The starting design is a 126-residue nanobody that sets all three CDR loops against a patch made mostly of beta strands on the UPF0201 protein CSUB_C1074 from Caldiarchaeum subterraneum. Every structure and effect on binding here is computed, not measured.

Target: MNLSATVTAPVNFTEDEEKVAKALLNIFPKAVLIQKGDGKVVAHVEGTAGFEKLRMIIRSRRIRNTVRALLNKGLRDNTVTFYLNKQAASVGKVSFFEEGEVMALGPITVVVETDEPKKFIEWLTE

Starting nanobody: QVQLQESGGGLVQAGGSLRLSCAASGSTLRFKLVGWYRQAPGKEREFVAGIASGDYTKYADSVKGRFTISRDNAKNTVYLQMNSLKPEDTAVYYCAVPRPRSRYFDSPDGDDYFYWGQGTQVTVSS

Numbering runs sequentially along each chain, not by an antibody scheme, and residues belong to the nanobody unless marked as the target's.

In CDR1, F31 lies against target N2, L3, S4 and T114, and L33 against target V32, I34 and H44. R30 and K32 form salt bridges to target D115 and E46, respectively. In CDR2, S53 hydrogen-bonds to target T6, while Y56 and K58 meet target I34. In CDR3, R103 and F105 pair backbone to backbone with target L33.

## Step 1: S53->Y + K58->L

Does S53->Y + K58->L do anything to binding?

Result: Yes, it greatly weakens predicted binding. Y53 still touches target E113 but loses serine's hydrogen bonds to target T6. L58 stays against target I34 without lysine's hydrogen bond.

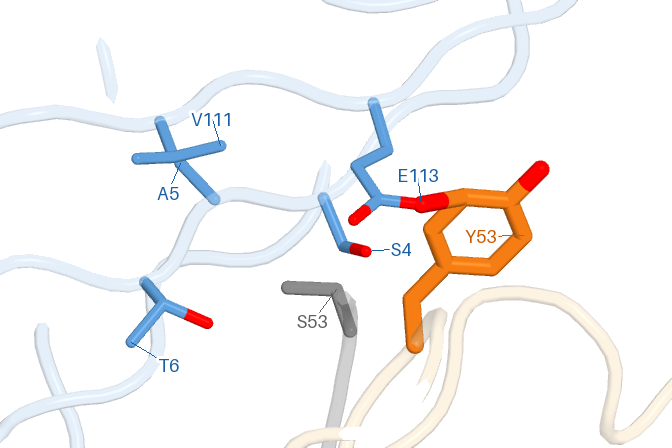
S53->Y near target S4, T6 and E113, with the old side chain gray, the new one orange and target residues blue. Dashes in these pictures mark polar contacts in a single prediction; a bond that most other predictions lack is treated as absent in the text.

## Step 2: F31->T + L33->Q

How does F31->T + L33->Q alter the interaction?

Result: The predicted interaction is sharply diminished. No reliable pose emerges, so the new contacts are unknown. Making two hydrophobic CDR1 residues polar plausibly costs important packing.

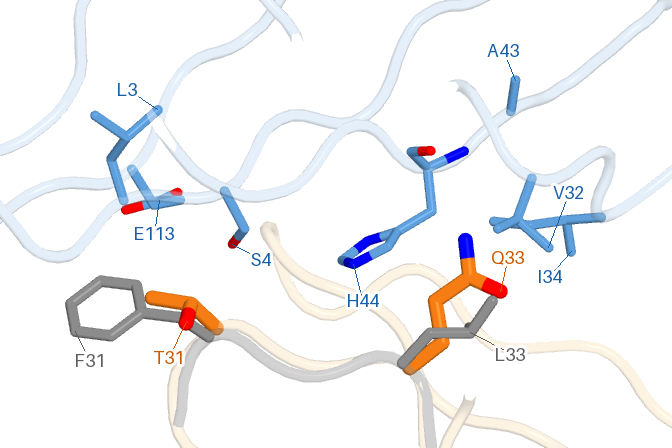
F31->T + L33->Q overlaid on the earlier pose, near target L3, V32, I34 and H44.

## Step 3: S53->L

Is S53->L harmful or helpful?

Result: Very harmful, the prediction suggests. Leucine rests against target A5 and E113, but the hydrogen bonds to target T6 disappear. Greasy bulk seems a poor substitute for a hydroxyl beside this polar stretch of strand.

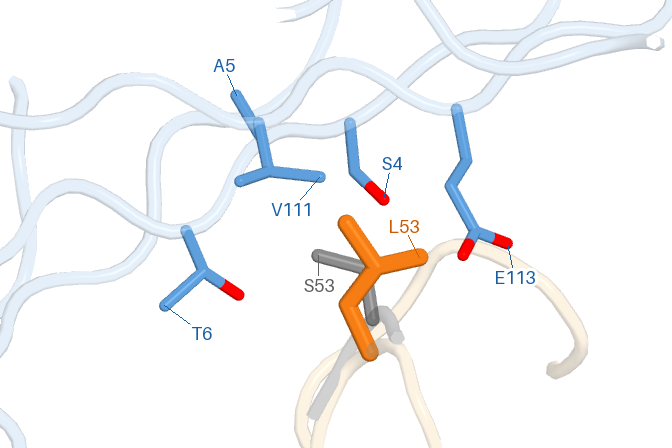
S53->L beside target A5, T6 and E113.

## Step 4: R30->N + A52->M

Does R30->N + A52->M weaken or strengthen the association?

Result: It is predicted to weaken it severely, and the pose is uncertain. N30 lacks the charge that paired with target D115. M52 may crowd target T6, I34 and H44, which alanine only grazes.

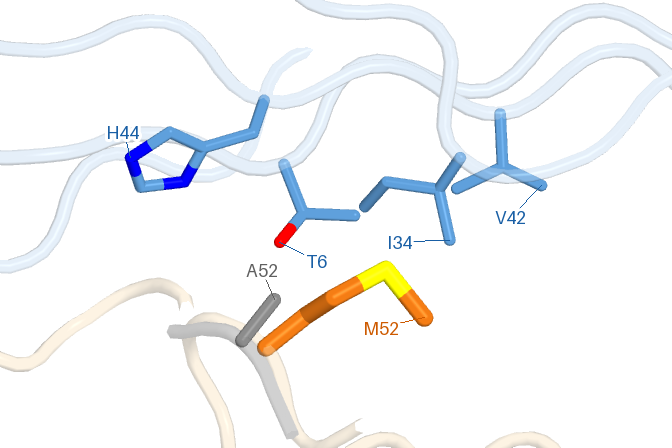
A52->M overlaid on the earlier pose, near target T6, I34 and H44.

## Step 5: K32->R + S53->K

Would K32->R + S53->K disrupt binding?

Result: Yes, modelled binding is badly disrupted, with no dependable pose. Arginine preserves the charge facing target E46, so the likelier problem is a long lysine where serine bonded to target T6.

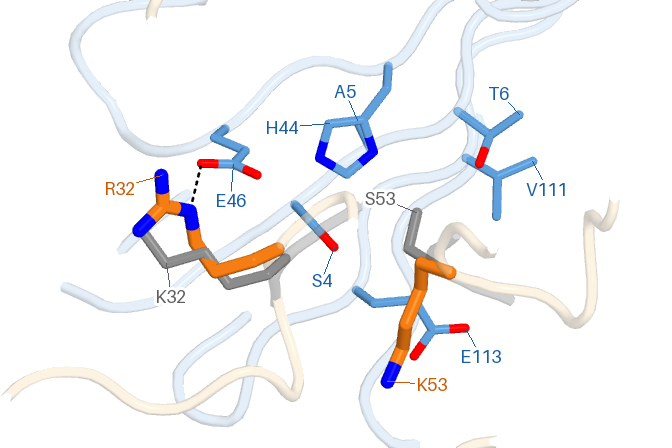
K32->R + S53->K with target T6, E46 and E113.

## Step 6: S53->N + Y104->M

Does S53->N + Y104->M change binding at all?

Result: Not really, it is predicted to be about neutral, and neither replacement is kept. N53 retains a backbone hydrogen bond to target T6 and adds bonds to target S4, suggesting that another small polar residue can serve here. M104 leans on target L33, as tyrosine does.

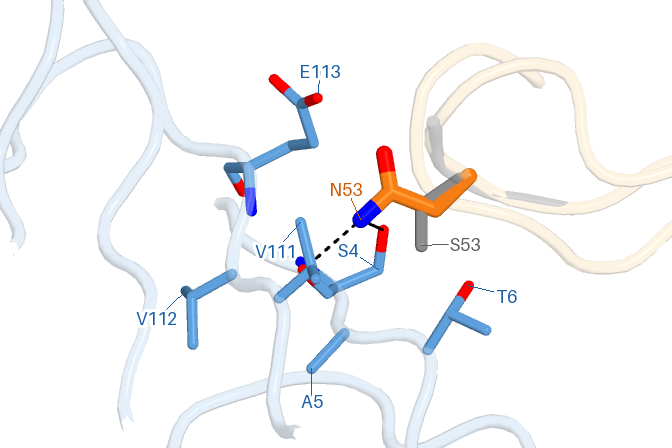
S53->N beside target S4, T6 and E113.

## Step 7: F31->T + R103->L

What does F31->T + R103->L do to the interaction?

Result: The computed interaction is greatly diminished. T31 keeps target N2 and L3 and gains a backbone hydrogen bond to target S4, but no longer reaches target T114. L103 merely brushes target A31 and V32, losing arginine's hydrogen bonds to target P29 and L33.

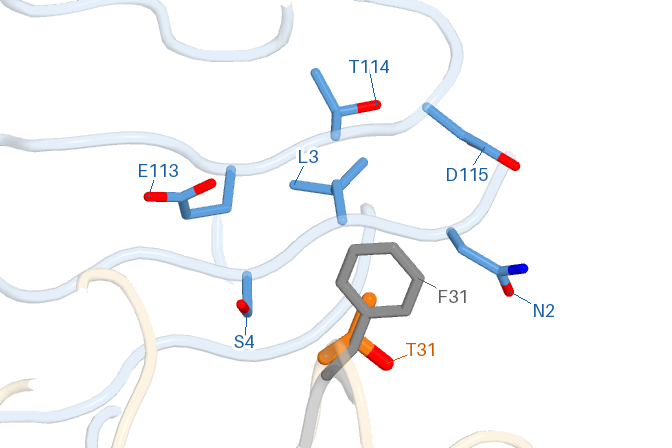
F31->T among target N2, L3, S4 and T114.

## Step 8: L33->V + R103->Y

Does L33->V + R103->Y help or harm?

Result: It does considerable harm to predicted binding. With no trustworthy pose, explanations are tentative. Valine may be too short to cover target V32, I34 and H44, or tyrosine may upset the CDR3 backbone pairing.

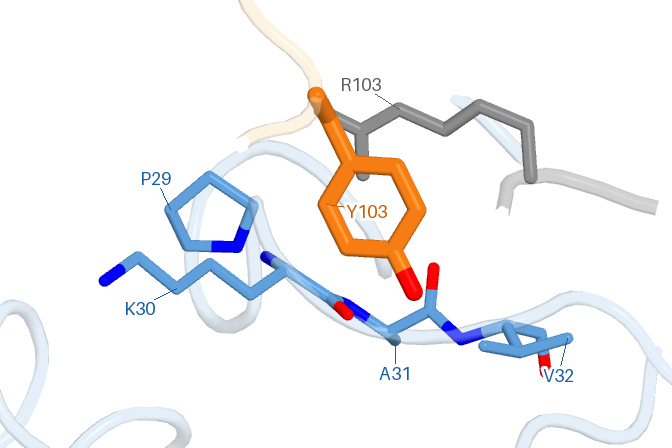
R103->Y overlaid on the earlier pose, near target P29, K30, A31 and V32.

## Step 9: F31->N + R103->Y

Is the association weaker or stronger with F31->N + R103->Y?

Result: It is expected to be far weaker, and the nanobody cannot be placed reliably. The pair removes both the ring lying against target L3 and T114 and the arginine bonded to target P29. Either loss could matter.

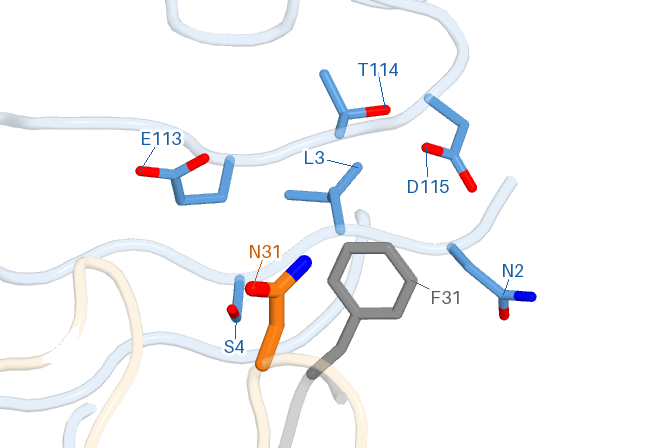
F31->N overlaid on the earlier pose, near target N2, L3 and T114.

## Step 10: F31->W + F105->L

Would F31->W + F105->L disrupt binding?

Result: No, it enhances predicted binding, and both replacements enter the working design. W31 gives up target S4 but spreads onto target E113 and D115, while R30 loses its salt bridge to the latter. L105 keeps phenylalanine's backbone pairing and its contact with target I34. The broader ring is a plausible cause, though neither replacement is tested alone.

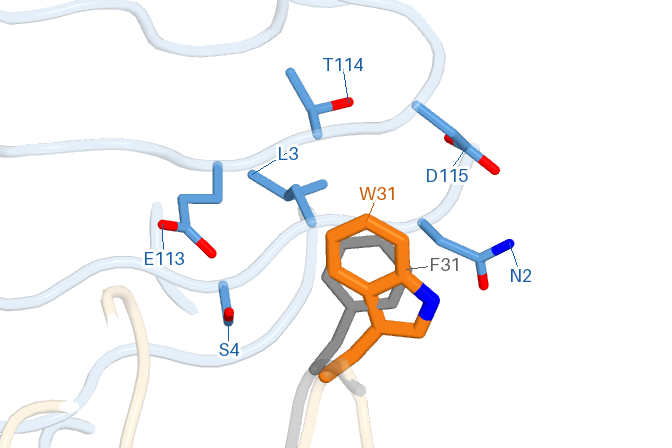
F31->W among target N2, L3, E113, T114 and D115.

## Step 11: Y56->V

Does Y56->V have any effect on binding?

Result: Yes, modelled binding weakens, so tyrosine stays. Its ring covers target I34 and V42, and it hydrogen-bonds to target Q35. Valine only skims target T6, apparently lacking both the reach and the polar tip.

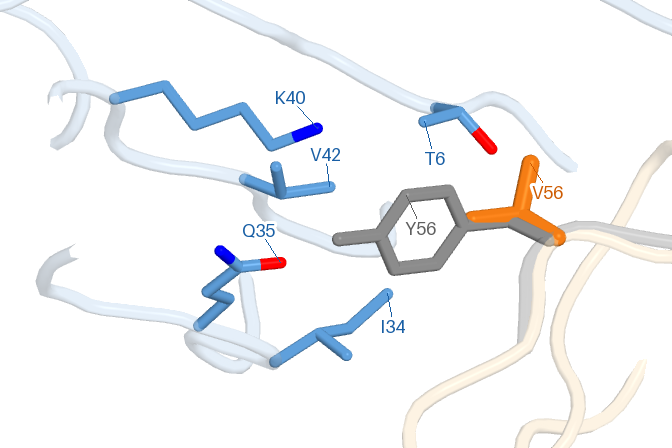
Y56->V near target T6, I34, Q35 and V42.

## Step 12: K32->R

How does K32->R alter the interaction?

Result: The predicted interaction is enhanced, and R32 joins the working design. It keeps the salt bridge to target E46 and also packs against that residue, perhaps helped by its broad guanidinium group. L33 and S53 gain hydrogen bonds, though L33 slips off target I34. This adds to the suspicion that S53->K caused the trouble in step 5.

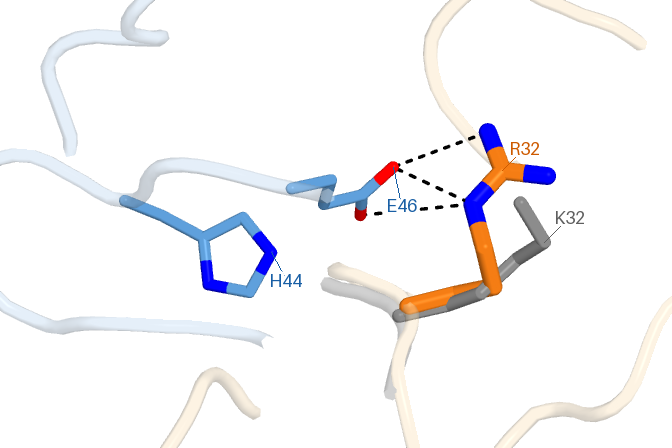
K32->R beside target H44 and E46.

## Step 13: S102->F + R103->F

Is S102->F + R103->F harmful or helpful?

Result: Very harmful, as computed. Position 102 trades a faint touch on target A31 and V32 for one on target K30. F103 loses the backbone pairing with target L33 and finds no lasting contact, and P98 leaves target V32. The two rings may reshape CDR3.

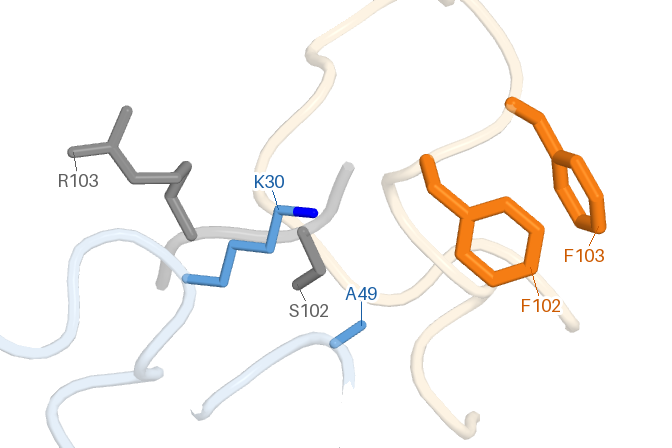
S102->F + R103->F near target K30 and A49, with the old nanobody overlaid on the new pose.

## Step 14: K58->I + R99->N

Does K58->I + R99->N weaken or strengthen the association?

Result: It strengthens the predicted association, and both replacements are carried forward. I58, like lysine, sits against target I34, and may suit that hydrophobic neighbor better. Position 99 in CDR3 has no consistent target contact before or after.

Elsewhere, L33 regains target I34 and Y56 hydrogen-bonds to target K40, while R30 and G54 lose links to target E113. The contacts do not settle which replacement helps.

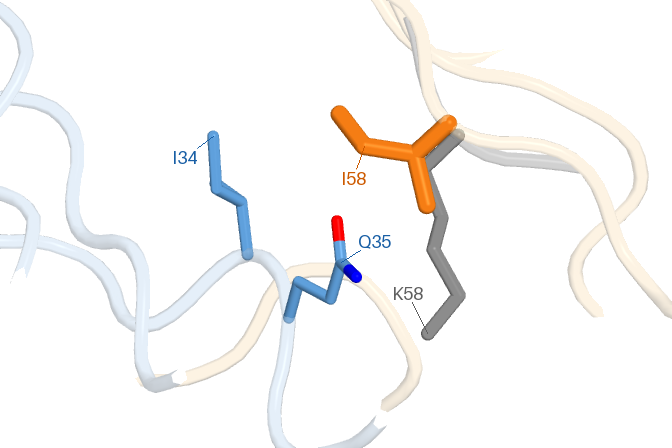
K58->I beside target I34 and Q35.

## Step 15: L105->T

Would L105->T disrupt binding?

Result: Yes, predicted binding suffers. T105 loses leucine's contact with target I34, and both it and R103 lose their backbone pairing with target L33. Hydrophobic packing here may hold the loop in place for those bonds.

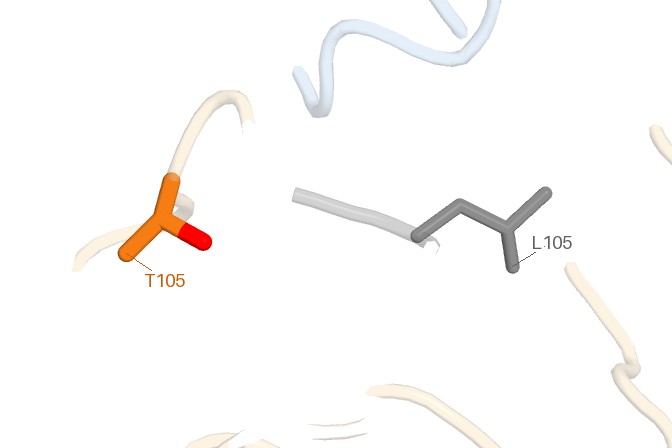
L105->T, with the old nanobody overlaid on the new pose and no target residue close enough to draw.

## Step 16: R32->Y + L105->M

Does R32->Y + L105->M do anything to binding?

Result: Yes, computed binding is much weaker, and the pose is unresolved. Tyrosine cannot form the salt bridge to target E46. That seems more damaging than swapping one hydrophobic residue for another beside target I34, but the effects cannot be separated.

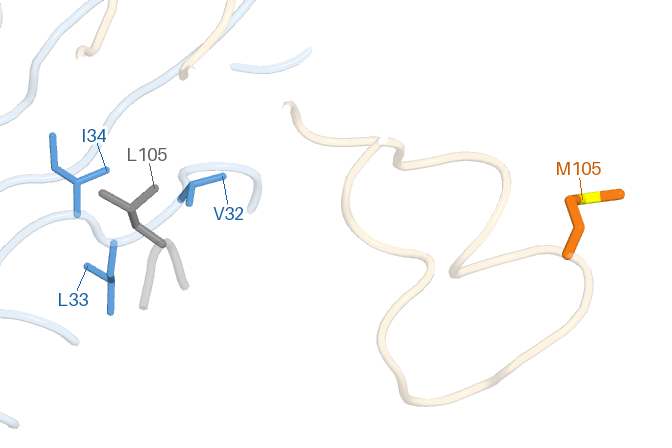
L105->M overlaid on the earlier pose, near target V32, L33 and I34.

## Step 17: R30->Y + Y104->Q

How does R30->Y + Y104->Q affect the interaction?

Result: The modelled interaction is greatly diminished. Y30 gains packing and a hydrogen bond with target E113, whereas R30 has no stable partner in the working design. Q104, however, only grazes target V32 and L33. Losing tyrosine's packing on target L33 may outweigh the new contacts.

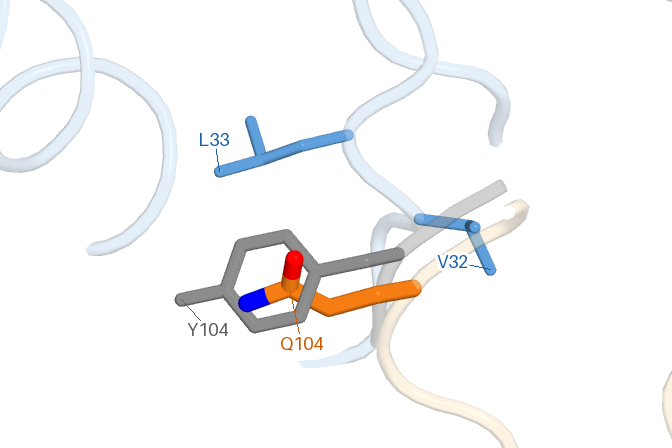
Y104->Q beside target V32 and L33.

## What this target wants

The best design is the one from step 14, carrying F31->W + K32->R + K58->I + R99->N + F105->L. It is predicted to bind far better than the start, with a confidently modelled interface.

Final nanobody: QVQLQESGGGLVQAGGSLRLSCAASGSTLRWRLVGWYRQAPGKEREFVAGIASGDYTIYADSVKGRFTISRDNAKNTVYLQMNSLKPEDTAVYYCAVPNPRSRYLDSPDGDDYFYWGQGTQVTVSS

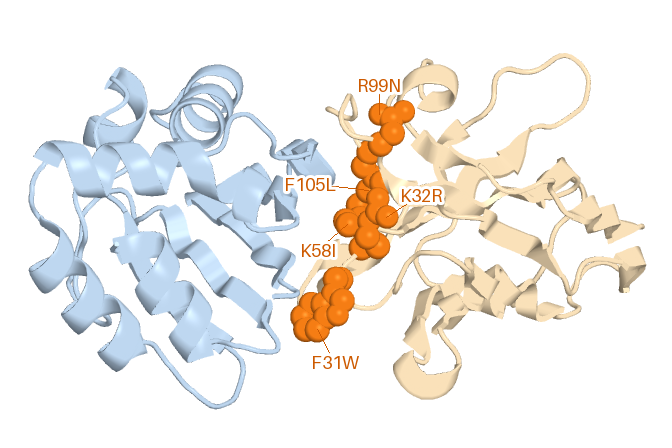
The final complex, with the target pale blue, the nanobody pale orange and side chains that differ from the start as orange spheres.

In CDR1, the predictions favor a large aromatic at 31 spanning target N2, L3 and E113 to D115. They prefer arginine at 32 against target E46, and retain leucine at 33 over target V32, I34 and H44.

In CDR2, they favor a small hydrogen-bonding residue at 53, beside target S4 to T6, and tyrosine over valine at 56 for its reach and hydroxyl. Alanine at 52 and isoleucine at 58 complete the packing on target H44 and I34, although neither is tested alone.

In CDR3, they favor keeping the backbones of R103 and L105 paired with target L33, supported by sizeable hydrophobic side chains at 104 and 105.

The clearest things to avoid are leucine at 53, valine at 56 and threonine at 105, each of which lowers predicted binding by itself. Small polar residues at 31, loss of the charge at 32 and replacements of R103 also fare badly, though always alongside a second change.